The starting design was a 72-residue minibinder that laid two helices against a largely helical surface of microsomal glutathione S-transferase 1 from Pterygota, the winged insects. All structures and binding outcomes described here come from computation, not experiment.

Target sequence: MLAPEKLLTVENPVFQTYLFYSSVLAVKMMAMSYLTAKIRMQKLVFASTEDITFNPKKAKVKYDDPDVERVRRAHLNDLENIPLFLIVALVYVMSDPNPWIANNIFRIFTLARIFHTIVYAVFPLPQPARALTFFVSNLATVYMTIQGFRKFTF

Starting design: SELLEAGINFVKAFFRFVKAFIRYGRARQRVIENGGDDEDDLKELKDAGEELKKAFSDFIKANMNLNAAEQQ

Structure prediction before any mutation:
Amino acid sequence: MLAPEKLLTVENPVFQTYLFYSSVLAVKMMAMSYLTAKIRMQKLVFASTEDITFNPKKAKVKYDDPDVERVRRAHLNDLENIPLFLIVALVYVMSDPNPWIANNIFRIFTLARIFHTIVYAVFPLPQPARALTFFVSNLATVYMTIQGFRKFTF
Amino acid sequence: SELLEAGINFVKAFFRFVKAFIRYGRARQRVIENGGDDEDDLKELKDAGEELKKAFSDFIKANMNLNAAEQQ
């Protein structure tokens, strides 16, 4: 059992787990930036080469390419959710939670983000698959938020 | 190490589950798009659902095994 001043140190196994999954999520977000840029360059180069002629309708369609937009939206969704999770999870670590519960929450959230990208942008599925993946990750964040409010009241 | 092996098995089970989920979702979409009475589409939906259940069960077991290895 750790003293309160050591909860945000590597001696705390919950904080070590937080650091590990935070690193995985950071790598995951960097991969989204790369994927978005790669698809934009592939689509733009391909469209420019084929549309050297006078075809404005084709150019507009290529400019609004659904594959590019799906990846861009998935990346934005990461930016909306992952930083929030990292902040809330840090508060949760400070609440001195059960290590087993904390580890599985961090793991489930991380996997839900990976799963979301796959079924949203890489192999798109219709609803409700996308909503379910979003729901799972948000439940993890809401649970940790509630535990933070229960431990740290004004 | 036992922890590393459990971790690798967990990752493998996760991607098997993802693959099964995609297969099921695509089979469901085909049933809806083709009017819901094509016997081949319905058979694939059933087969994909059975694989999804197995993959999910195996993923849960792999997570439990990883949890056990982490507590050593």

The binder's first helix made a mostly hydrophobic contact. Its F10, F14, F17, V18 and F21 followed the target from R107 and L111 past I114, F115 and I118 to L125 and A129, while I22, R26 and Q29 met the target loop at F123 and P126. On the second helix, F59 rested on target L111 and L66 on target R107. Binder N63 and N67 hydrogen-bonded to target N104 and R107, with N67 also touching W100, and binder E70 hydrogen-bonded to N103 and formed a salt bridge with R107. This design was the initial baseline.

With G25F, the design was expected to be a stronger binder. The first-helix glycine had only grazed target L125, whereas the phenylalanine lay against L125, P128 and A129, and binder F21 picked up target L132. The ring probably filled empty space beside the nonpolar loop, and replacing glycine may also have steadied the helix. This became the baseline.

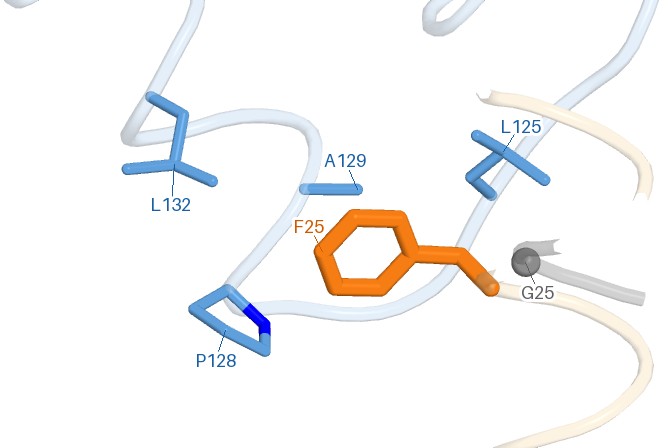
G25F beside target L125, P128, A129 and L132, with the old side chain gray, the new one orange and target residues blue. The close-ups each come from a single predicted structure, whose polar contacts are dashed; the text counts only contacts that most of the models share.

S57K left the expected binding essentially unchanged. Neither serine nor lysine at this second-helix position made a lasting contact with the target, so the added charge had no evident partner there. The change was not kept.

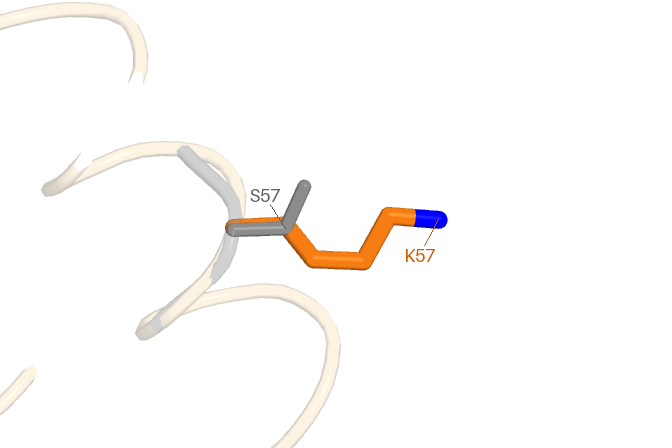
S57K, with no target residue near enough to draw.

F10W+F25L was expected to be a far weaker binder. In the baseline, binder F10 had rested on target R107 and L111, and F25 on the loop and A129. The new design could not be placed reliably on the target. One ring had grown and the other had gone, and this pair alone could not show which mattered.

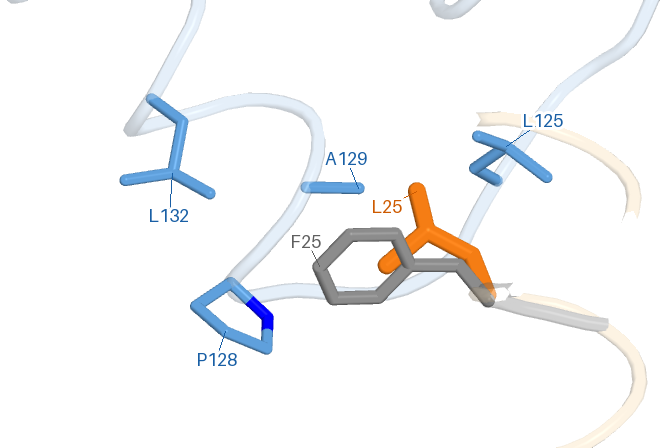
F25L, overlaid on the earlier design's pose, with target L125, P128, A129 and L132.

F25L by itself also gave a design expected to be a much weaker binder, again without a dependable pose. It was thus enough to account for the previous loss, leaving F10W unjudged. Leucine is hydrophobic too, but its branched end may not cover target L125, P128 and A129 as a flat ring does. That would not explain why glycine had supported a pose here, so shape was at most part of the answer. F25 stayed.

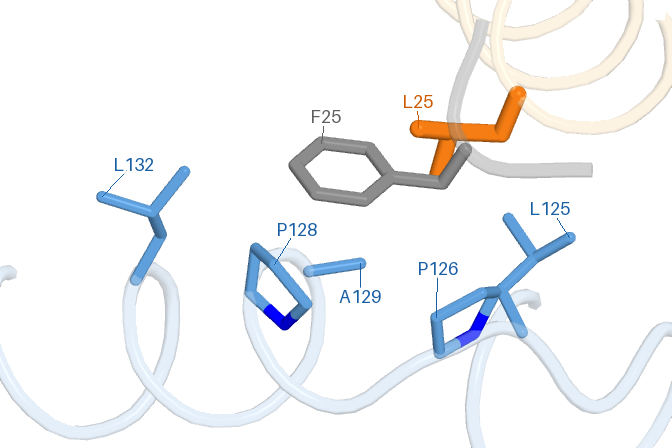
F25L with target L125, P126, P128, A129 and L132.

The next design, F10I+N63Y, was expected to be a far weaker binder, and its position on the target was uncertain. It removed the ring lying on target R107 and L111, and put a bulky tyrosine where a small amide had hydrogen-bonded to target N104 and R107. Either change could have been responsible, and neither was kept.

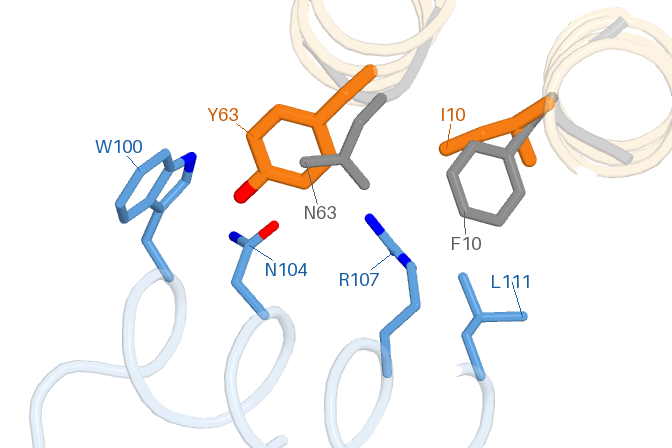
N63Y and F10I, overlaid on the earlier design's pose, with target W100, N104, R107 and L111.

For K43E, the expectation was binding on a par with the baseline. This second-helix position had no persistent target contact with either side chain, which probably explains why even a charge reversal mattered so little. The lysine remained.

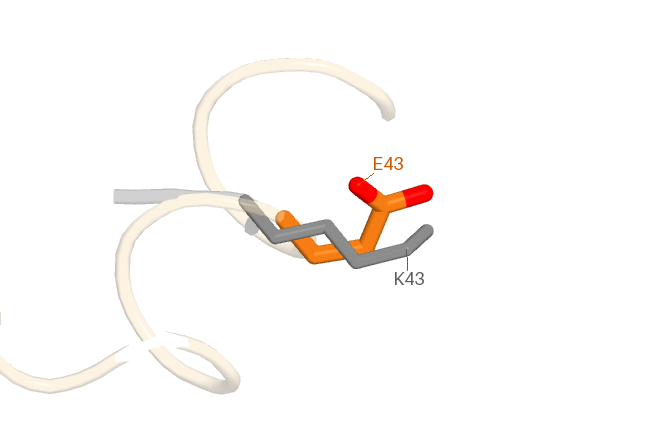
K43E, with no target residue within drawing range.

N63L produced what was expected to be a much weaker binder, with no trustworthy pose. Leucine is close to asparagine in size, but its side chain cannot hydrogen-bond to target N104 or R107. This suggested that the site needed the polar amide, which would also fit the earlier result with tyrosine. N63 was retained.

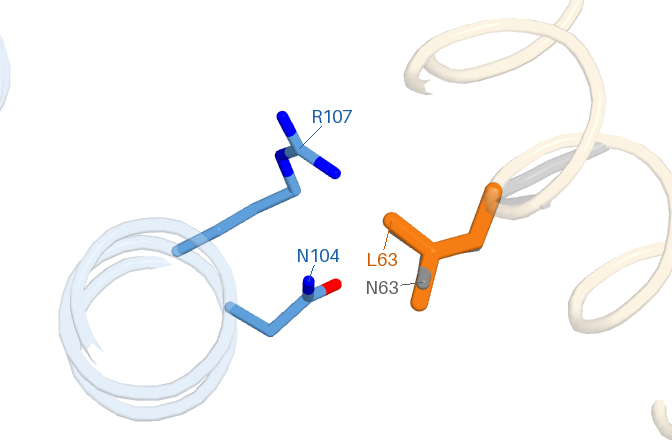
N63L, overlaid on the earlier design's pose, with target N104 and R107.

With L66W, a far weaker binder was expected. Tryptophan on the second helix still lay against target R107, just as leucine had, so the contacts did not explain the loss. The larger ring may have crowded an arginine that also served binder N63, N67 and E70. The baseline stood.

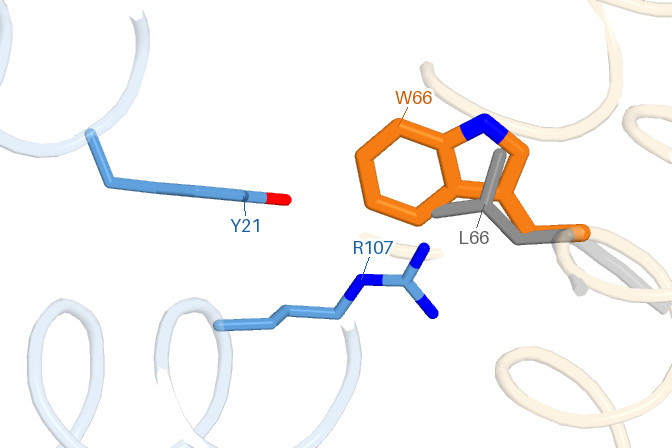
L66W with target Y21 and R107.

F21V+L66D was expected to be a much weaker binder and had no well-defined placement. Binder F21 had sat among target F115, V119, L125, A129 and L132, a hollow that valine was probably too short to fill. Aspartate at 66 might in principle pair with target R107, but it gave up leucine's nonpolar surface and favors a helix less. The two effects could not be separated, and both changes were dropped.

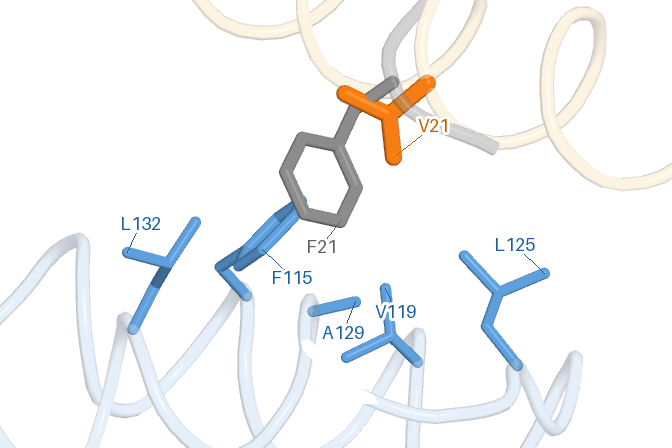
F21V with target F115, V119, L125, A129 and L132.

The I22W design was expected to be a far weaker binder than the baseline. Isoleucine on the first helix had nestled against target V119, F123 and L125. With tryptophan no reliable pose emerged, so a collision with the loop was plausible but could not be seen directly. I22 stayed.

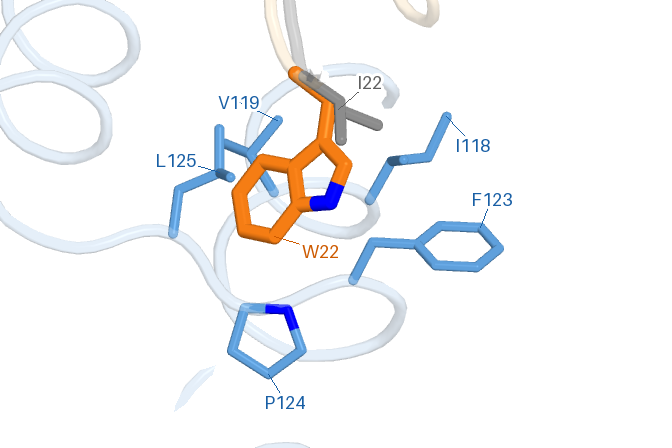
I22W, overlaid on the earlier design's pose, with target I118, V119, F123, P124 and L125.

A much weaker binder was expected from R28W+E70S, whose placement was also uncertain. Binder R28 had only brushed target Q127 and P128, while E70 had held the hydrogen bond to N103 and the salt bridge to R107. A short, neutral serine cannot make that salt bridge, which made it the likelier cause, though the tryptophan could have contributed. Neither was carried forward.

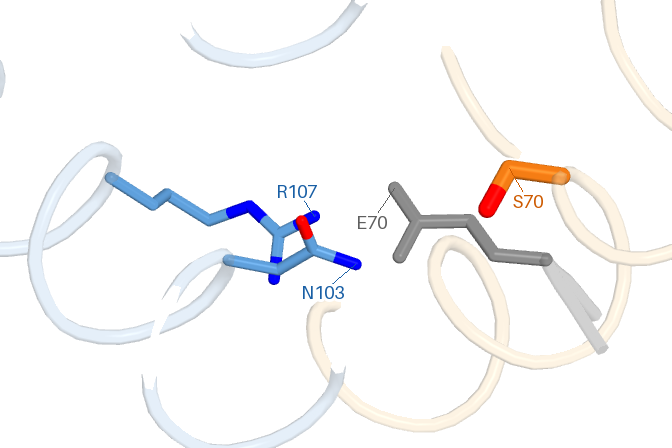
E70S with target N103 and R107.

E70R+Q71S was likewise expected to be a far weaker binder, lacking a credible pose. Binder Q71 had only just reached target W100, whereas arginine at 70 replaced the partner of target R107 with a like charge. Both designs that lost E70 were consistent with a need for an acid here, although each carried a second change. The baseline was unaltered.

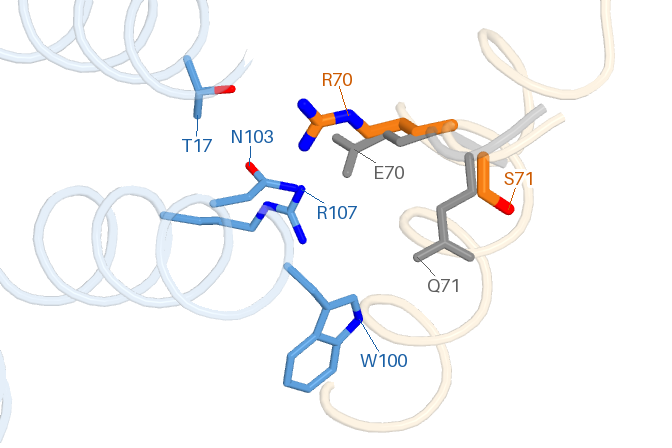
E70R and Q71S, overlaid on the earlier design's pose, with target T17, W100, N103 and R107.

F10L gave a design expected to be a stronger binder. Phenylalanine had touched target R107 and L111, and leucine kept only R107, so the contacts offered no explanation for the gain. A smaller side chain that suits a helix well may simply have fitted more comfortably beside the arginine. The new baseline carried F10L and G25F.

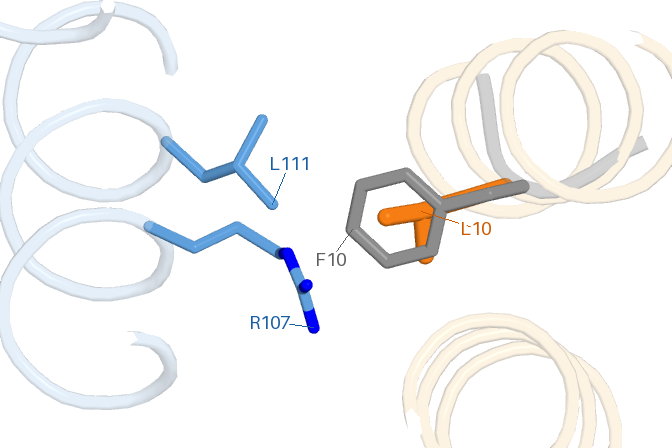
F10L with target R107 and L111.

V11I+V18I was expected to be neither a stronger nor a weaker binder. Binder position 11 made no regular target contact before or after, and isoleucine at 18 met the same target residues as valine, F115 and I118. The extra carbon apparently fitted without adding much, and the pair was not kept.

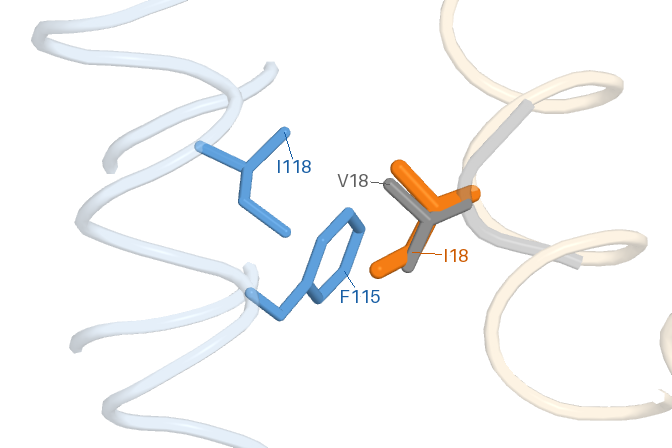
V18I with target F115 and I118.

On its own, V11I also left expected binding about where it was, and still made no lasting target contact. This suggested that both changes in the preceding pair were close to neutral, rather than cancelling each other. Valine remained.

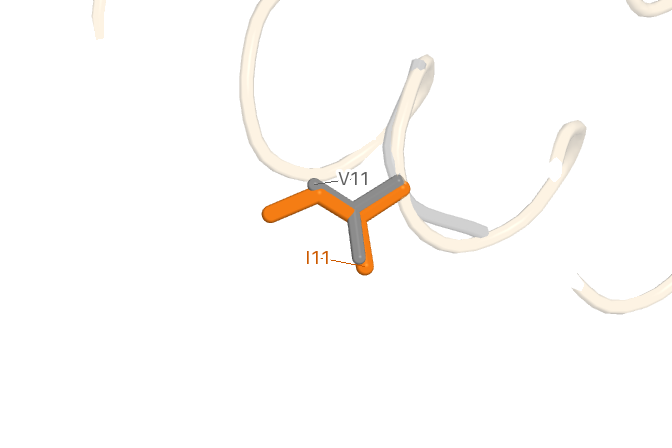
V11I, with no target residue close enough to show.

R26H+R28Q was expected to be a far weaker binder, with no dependable pose. Binder R26 had only skimmed target F123 and L125, and R28 had skimmed Q127 and P128, so their contacts did not account for so large a loss. The arginines may have mattered to the binder's own structure or charge. Both were retained.

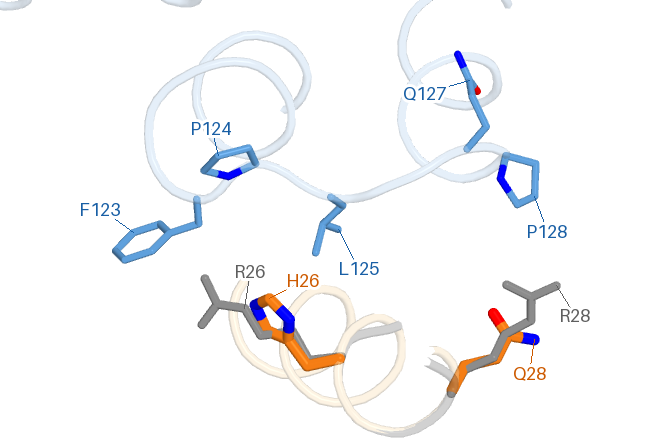
R26H and R28Q, overlaid on the earlier design's pose, with target F123, P124, L125, Q127 and P128.

With G7A+F21W, the design was expected to be a stronger binder. In the baseline, F21 lay on target F115, L125 and A129. Tryptophan kept F115 and A129, traded L125 for L132, and hydrogen-bonded to the backbone of A129, which phenylalanine's side chain cannot do. Binder F17 also gained target L132. Position 7 had no steady contact either way, but alanine may have stabilized the first helix, so the gain could not be assigned to tryptophan alone. Both changes were kept.

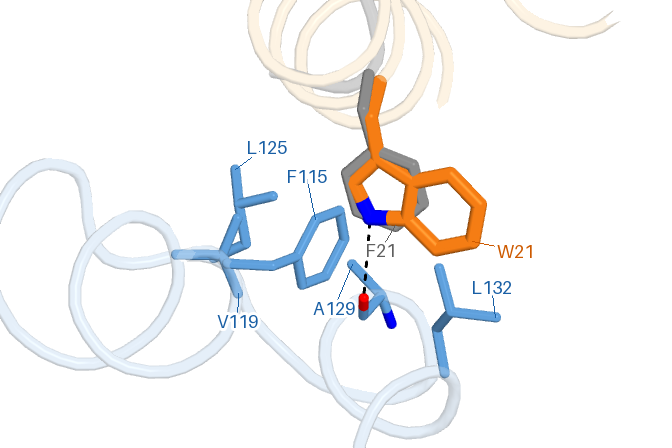
F21W with target F115, V119, L125, A129 and L132.

That design, G7A+F10L+F21W+G25F, was the best overall. It had a confidently modelled interface and was expected to be a far stronger binder than the starting design.

Final design: SELLEAAINLVKAFFRFVKAWIRYFRARQRVIENGGDDEDDLKELKDAGEELKKAFSDFIKANMNLNAAEQQ

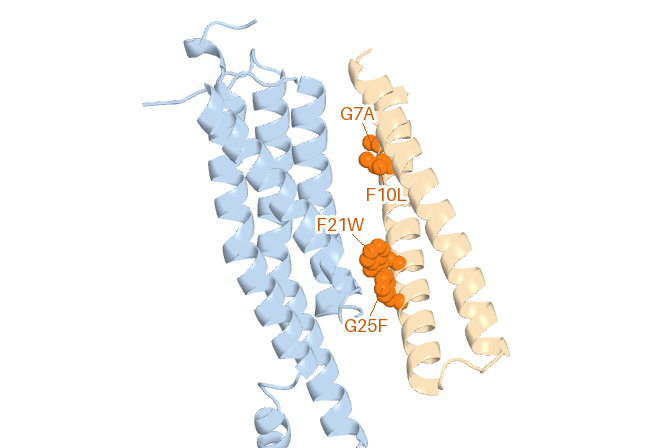
The final complex, with the target pale blue, the binder pale orange and side chains that differ from the start as orange spheres.

For this target, the predictions favored a hydrophobic face joined to a compact polar cluster. Binder F14, F15, F17, V18 and F59 covered the target's nonpolar strip of I108, L111, I114, F115 and I118, with isoleucine also tolerated at 18. Toward the loop, they favored phenylalanine at binder position 25, against target P128 and A129, and a large aromatic at 21, where tryptophan, accompanied by alanine at 7, could also hydrogen-bond to the target backbone. Medium-sized aliphatic residues were preferred at 10, 22 and 66. Opposite target N103, N104 and R107, the favored arrangement kept the amides N63 and N67 and the acid E70, with binder M64 and N67 resting on target W100.

The predictions argued against leucine at binder positions 25 or 63 and tryptophan at 22 or 66. Less certainly, because the changes came in pairs, they discouraged shrinking residue 21, removing the acid at 70 or replacing the arginines at 26 and 28. The changes tried away from the interface at 11, 43 and 57 brought no expected benefit.